Nanobody edits against a phospholipid transport system transporter-binding protein

The target is the phospholipid transport system transporter-binding protein of Nitrosomonas halophila.

Target sequence: MTDGLENSVSVADDQLIVDGPILFENVMRVMQAGVVRIGGRRLEVDFTHVTEVDSSAVSMLLEWLRTAQAKGCQLRLVNLPENLRSLIKLYDVVDLLPLDDRNPS

Starting nanobody, numbered sequentially along the chain: QVQLVETGGGLVQPGGSLKLSCAASGSLSSFALTGWYRQAPGKQRELVATMLRDIPMFSEDSVKGRFTISRDNAKNTVYLQMNSLKPEDTAVYYCNALRAGHSYGDYWGQGTQVTVSS

Predicted starting complex, target first:
Amino acid sequence: MTDGLENSVSVADDQLIVDGPILFENVMRVMQAGVVRIGGRRLEVDFTHVTEVDSSAVSMLLEWLRTAQAKGCQLRLVNLPENLRSLIKLYDVVDLLPLDDRNPS
Amino acid sequence: QVQLVETGGGLVQPGGSLKLSCAASGSLSSFALTGWYRQAPGKQRELVATMLRDIPMFSEDSVKGRFTISRDNAKNTVYLQMNSLKPEDTAVYYCNALRAGHSYGDYWGQGTQVTVSS
């Protein structure tokens, strides 16, 4: 597994794009990248290019939610992969997270 | 309405162990995330370990094998077992619980001091 671009996070204005796996061994880096970006009025996090997840990703999402609530940032999570959605349901936190089930335009 | 009370802190020699407890005044089953944070003098509060429902998720030290989070639902208590303690582990340790569902709540204890020194 290459380390370079698989864990990268890309930014435009109010958007954060997560690329590559979110697994126990790298989740702290991905979490911190999101935390430092939660500070404006809103942030949309796009998971389209996420390749693998485990349950540590759910903890990361909840940490981002806590940060966003503390800073008054409107957080939106879009294009979550199916296995992450399944973990969110398994841990019964669907109602906590700002999930957008709508298809992109 | 939820109170979290940490106990088990104290002074310990390097290499020693402590087990922190966090007793909740309500049922732990109502929380999506429980965990431990710490804040050393002059530093920002940092995450130590989290537990998603009944499953420990991650911490830097659990990856390295020194700290373990667990809980006892019958006692409504979350634990942090800390082994091989070092002076840099000196901090106030805070318990945190995040409520799921329509009754959102982010609850924190008052903290317990851990000091690692000879």
């Amino acid at each position: 597994m290459t380390d370079g671009l698989e864990n990268s996070v890309s930014v435009a204005d109010d958007q954060l794009i997560v690329d590559g796996p979110i697994l126990f061994e790298n989740v702290m880096r991905v979490m911190q990248a999101g935390v430092v970006r939660i500070g404006g009025r809103r942030l949309e996090v796009d998971f389209t290019h996420v390749t693998e997840v485990d349950s540590s990703a759910v903890s990361m999402l909840l940490e981002w939610l806590r940060t966003a609530q503390a800073k008054g940032c409107q957080l939106r999570l879009v294009n979550l992969p199916e296995n992450l959605r399944s973990l969110i349901k398994l841990y019964d936190v669907v109602d906590l997270l700002p999930l957008d089930d709508r298809n992109p335009s | 309405q939820v109170q979290l009370v940490e106990t088990g802190g104290g002074l310990v020699q390097p290499g020693g162990s402590l087990k922190l407890s966090c007793a909740a005044s309500g049922s732990l089953s109502s929380f999506a995330l429980t965990g431990w944070y710490r804040q050393a003098p002059g530093k920002q509060r940092e995450l130590v370990a989290t537990m998603l429902r009944d499953i420990p998720m991650f911490s830097e030290d659990s990856v390295k094998g020194r700290f373990t989070i667990s809980r006892d639902n019958a006692k409504n208590t979350v634990y942090l077992q800390m082994n091989s303690l070092k002076p840099e582990d000196t901090a106030v340790y805070y318990c945190n619980a995040l409520r799921a569902g329509h009754s959102y709540g982010d609850y924190w204890g008052q903290g317990t001091q851990v000091t690692v020194s000879s």

All structures and changes in binding described here are computed predictions, not measurements.

Trial 1. What does D106L, in CDR3, do to the starting design? Result: It underperforms in silico. The binder's Asp106 forms a salt bridge with the target's Arg66, which leucine cannot do. That loss may be the cause, but the variant has no reliable pose to confirm it. The starting design remains the incumbent, the best so far.

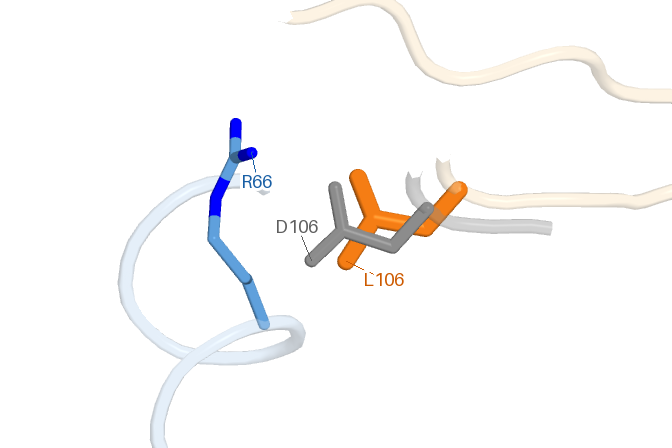
D106L beside target Arg66, overlaid on the earlier pose, with the old side chain gray, the new one orange and target residues blue. Each close-up shows one of several predicted models, with close polar atoms joined by dashes; a bond that most other predictions lack is treated as absent in the text.

Trial 2. How does L52F/D106T, spanning CDR2 and CDR3, fare? Result: The pair underperforms badly in silico and is dropped. The binder's Leu52 rests against the target's Val58 and Tyr91, where a ring may be too bulky, and threonine removes the charge facing target Arg66. The model cannot place this variant with confidence, and neither edit can be singled out.

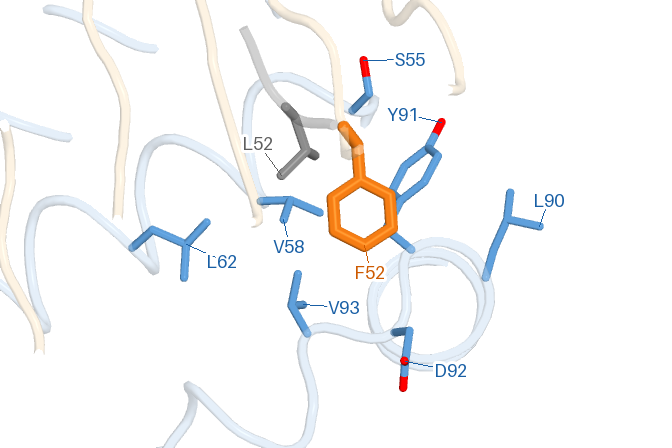
L52F with target Val58, Leu62 and Tyr91.

Trial 3. What follows from L98I in CDR3? Result: In silico, it underperforms the incumbent. The binder's Leu98 lies against the target's Leu62. Isoleucine is just as hydrophobic but branches nearer the backbone, so shape may matter here, though its pose is too uncertain to tell. Leucine stays.

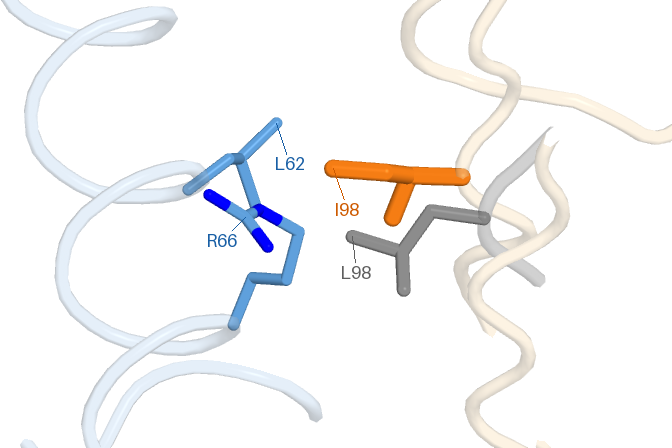
L98I with target Leu62 and Arg66.

Trial 4. What is the effect of L33Q in CDR1? Result: It outperforms the incumbent by a wide margin in silico and replaces it. Leu33 contacts only the target's Leu62. Glutamine keeps that contact, reaches target Ser59 and hydrogen-bonds to both its side chain and backbone, which probably explains the gain. Elsewhere, the binder's Tyr104 meets target Leu65 and its Trp108 meets target Arg66, while its Asn96 loses a hydrogen bond to that arginine.

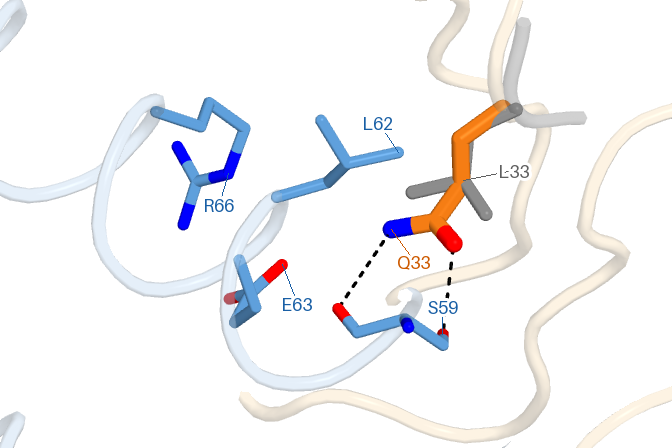
L33Q with target Ser59, Leu62, Glu63 and Arg66.

Trial 5. With Gln33 in place, how does L52Y do? Result: It underperforms heavily in silico and is set aside. No trustworthy pose emerges. Tyrosine may be too large for the space that the binder's Leu52 occupies beside the target's Val58 and Tyr91.

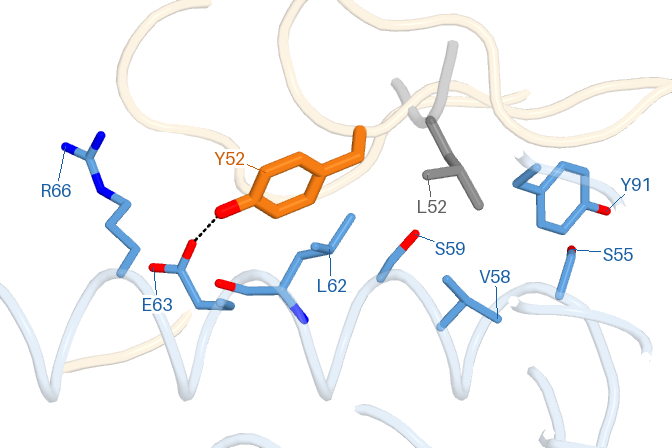
L52Y with target Val58, Leu62 and Tyr91.

Trial 6. What happens with A100M in CDR3? Result: The variant underperforms sharply in silico, so alanine stays. Ala100 only grazes the target's Asp92 and Leu96, whereas methionine lies against target Leu65 and Arg66. The binder's Tyr104 loses its contact with that leucine, and its Gln33 loses the bond to the backbone of target Ser59. The longer side chain seems to displace existing contacts.

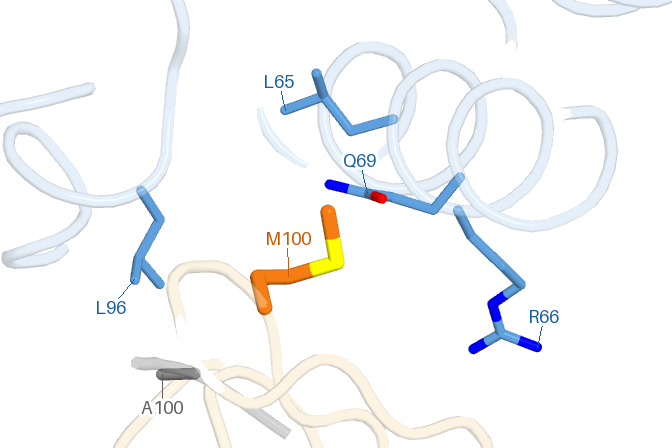
A100M with target Leu65, Arg66, Gln69 and Leu96, the old binder overlaid on the new pose.

Trial 7. How does Q33R compare with the incumbent? Result: It underperforms by a large margin in silico, and Gln33 is kept. Arginine still hydrogen-bonds to the target's Ser59 and adds a salt bridge with target Glu63. However, it loses the backbone bond and brings a positive charge close to target Arg66. Repulsion and a poorer fit plausibly outweigh the new bridge.

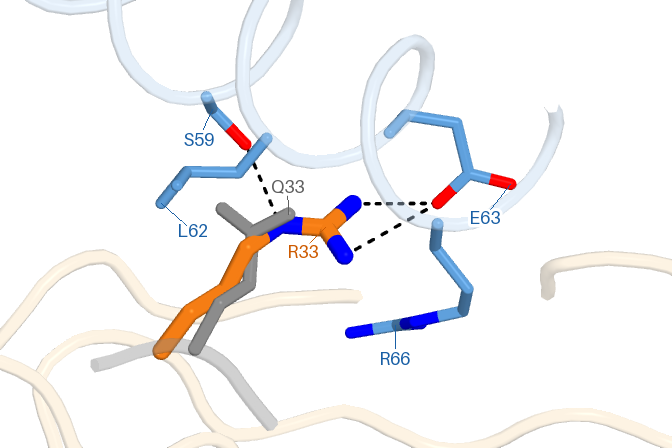
Q33R with target Ser59, Leu62, Glu63 and Arg66.

Trial 8. What comes of L52V/R99E, in CDR2 and CDR3? Result: Together they underperform severely in silico, and neither is retained. The shorter Val52 keeps the target's Tyr91 but trades target Val58 for Ser59 and Leu62, while the binder's Gln33 loses its backbone bond. Binder residue 99 hardly reaches target Leu96 as either arginine or glutamate. Altered packing is a possible cause, but so is the charge reversal.

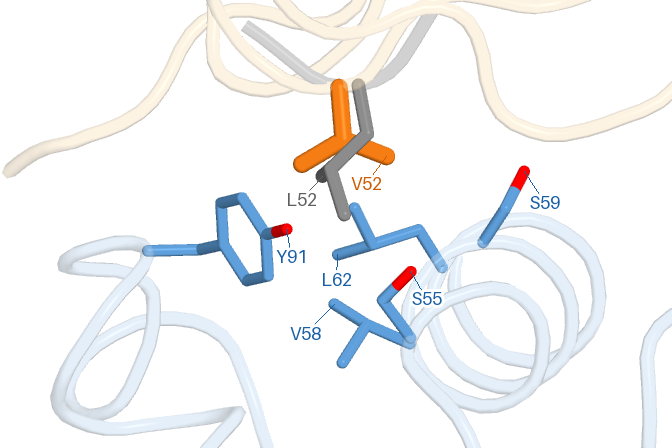
L52V with target Val58, Ser59, Leu62 and Tyr91.

Trial 9. Where does M57V, in CDR2, leave the design? Result: It underperforms greatly in silico and is discarded. The binder's Met57 spans the target's Ser55 and Ser59, but valine reaches only Ser55. The binder's Phe58 also loses touch with Ser59, and its Gln33 loses the backbone bond. Methionine's length appears to help cover this stretch of helix.

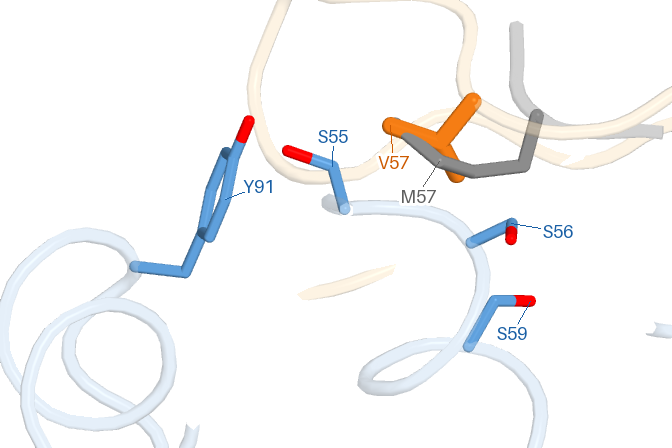
M57V with target Ser55, Ser56 and Ser59.

Trial 10. What about F58P, one position along? Result: It outperforms in silico and becomes the incumbent. Phe58 contacts the target's Phe24, Val27, Met28 and Ser59, and proline keeps only the first two. The binder's Tyr37 regains a hydrogen bond to target Arg66, while its Met57 leaves target Ser55 and its Gln33 gives up the backbone bond, which is evidently dispensable. The contacts do not readily explain the gain, though proline may steady the end of CDR2.

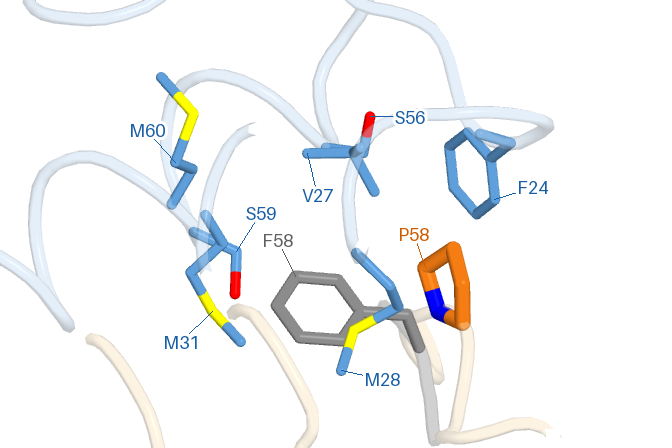
F58P with target Phe24, Val27, Met28 and Ser59.

Trial 11. How does the Gln33/Pro58 design respond to H102R in CDR3? Result: It performs about the same in silico, so the incumbent stands. The binder's His102 hydrogen-bonds to the target's Asp95, whereas arginine only brushes it despite their opposite charges. This bond seems to contribute little.

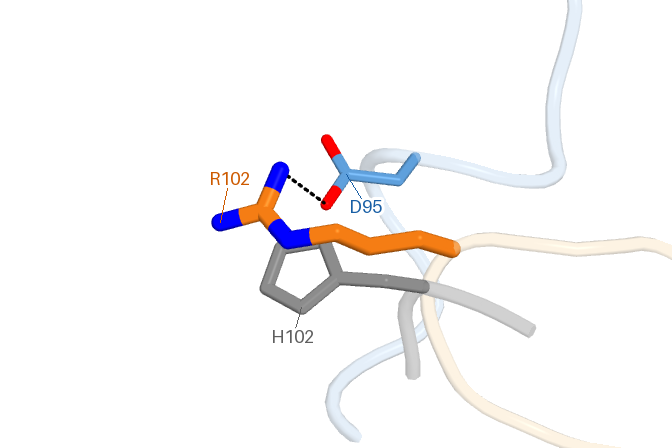
H102R with target Asp95.

Trial 12. What does A32L do in CDR1? Result: It underperforms in silico and is not adopted. Ala32 makes only glancing contact with the target's Leu62 and Val93, while leucine settles against target Leu62 and Tyr91. The binder's Arg53 loses its hydrogen bond to the Tyr91 backbone, and its Gln33 no longer packs against target Ser59. The added bulk may be unsettling its neighbors.

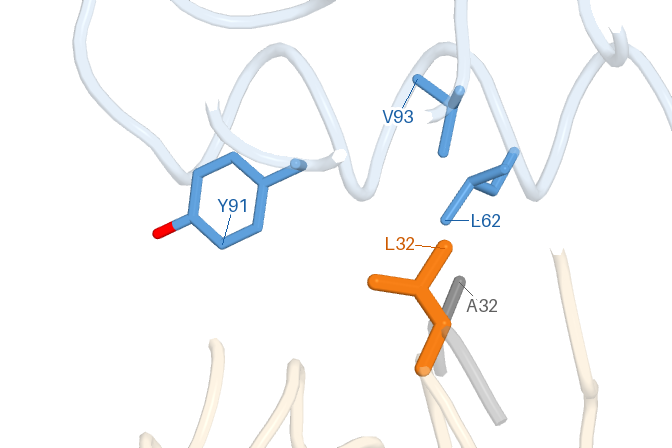
A32L with target Leu62, Tyr91 and Val93.

Trial 13. How does P58F/G101S, in CDR2 and CDR3, turn out? Result: In silico the pair underperforms, leaving the incumbent in place. Phe58 recovers the target's Met28 and Ser59 but loses target Phe24. The binder's Gly101 makes a backbone-to-backbone hydrogen bond with target Asp92, and serine also bonds to that backbone while adding some packing. The outcome fits the preference for proline in trial 10, although serine may share the cost.

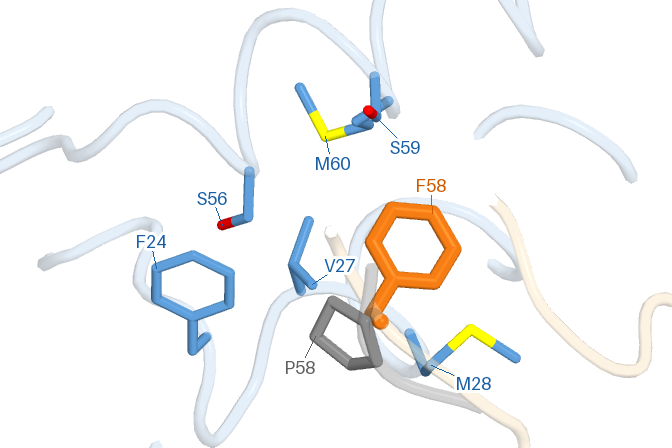
P58F with target Phe24, Val27, Met28 and Ser59.

Trial 14. What is the outcome of L52W? Result: It underperforms drastically in silico, and leucine stays. The incumbent's Leu52 fits among the target's Ser55, Val58 and Tyr91, while the tryptophan variant yields no dependable pose. Every variant with a ring here has fared far worse, which suggests limited room.

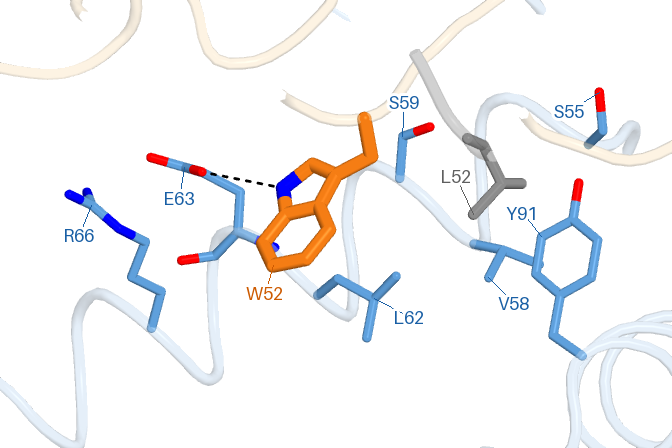
L52W with target Ser55, Val58, Leu62 and Tyr91.

Trial 15. What does A32L/Y104L, in CDR1 and CDR3, bring? Result: The pair outperforms in silico, and both edits join the incumbent. Leu32 now lies against the target's Leu62 and Val93, without the Tyr91 contact of trial 12, and the binder's Gln33 leaves Leu62. Tyr104 rests on target Leu65 and Gln69. Its replacement packs against Leu65 and Arg66 and hydrogen-bonds to Gln69 through its own backbone, while the binder's Leu98 also reaches Arg66. Since A32L alone underperforms, Y104L makes the difference in this background, perhaps by seating CDR3 more snugly. Whether it needs Leu32 is untested.

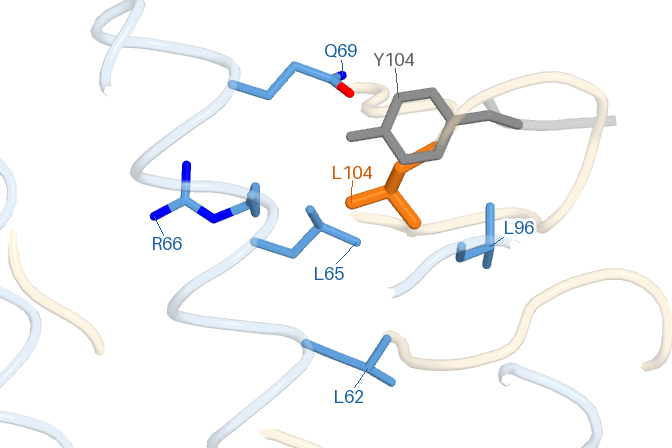
Y104L with target Leu62, Leu65, Arg66 and Gln69.

Trial 16. How does L98M/L104N, within CDR3, fare? Result: It underperforms markedly in silico, and both leucines stay. Met98 keeps the contacts with the target's Leu62 and Arg66, but Asn104 loses target Leu65 and Arg66 and scarcely reaches Gln69. A salt bridge regained between the binder's Asp106 and Arg66 does not compensate. Lost hydrophobic packing at position 104 is the likelier cause, though the edits are not separated.

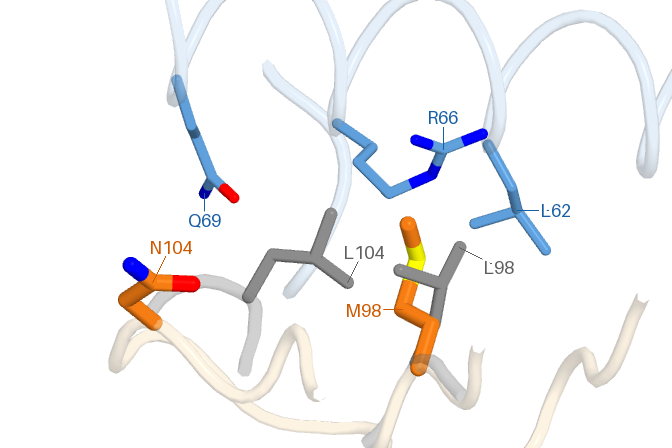
L98M/L104N with target Leu62, Arg66 and Gln69, the old binder overlaid on the new pose.

The best design overall is that of trial 15, carrying A32L/L33Q/F58P/Y104L. It far outperforms the starting design in silico, and its interface is predicted with confidence.

Final sequence: QVQLVETGGGLVQPGGSLKLSCAASGSLSSFLQTGWYRQAPGKQRELVATMLRDIPMPSEDSVKGRFTISRDNAKNTVYLQMNSLKPEDTAVYYCNALRAGHSLGDYWGQGTQVTVSS

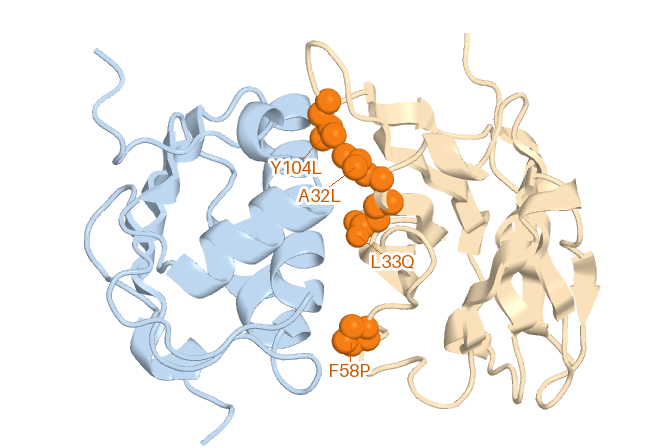
The final complex, with the target pale blue, the binder pale orange and side chains that differ from the start as orange spheres.

The predictions favor a binder that covers the target's helix from Ser55 to Gln69 with closely fitting, mostly aliphatic side chains. On the binder, that means a neutral hydrogen-bonding glutamine at 33 facing target Ser59, leucine at 52 beside target Val58 and Tyr91, and a long methionine at 57. Proline is preferred to phenylalanine at 58, against target Phe24 and Val27. Leucines at 98 and 104 cover target Leu62, Leu65 and Arg66, while leucine at 32 is supported only alongside Leu104. The binder's Asp106 is worth keeping, although it finally packs against Arg66 without a salt bridge. Its Tyr37 and Arg53, never edited, hydrogen-bond to target Glu63 and Arg66 and to the Tyr91 backbone, respectively.

The predictions disfavor aromatic rings at binder position 52, a positive charge at 33, short or early-branching replacements at 57 and 98, methionine's bulk at 100 and, less certainly, a small polar residue at 104. They reward a new contact mainly when the surrounding fit can accommodate it.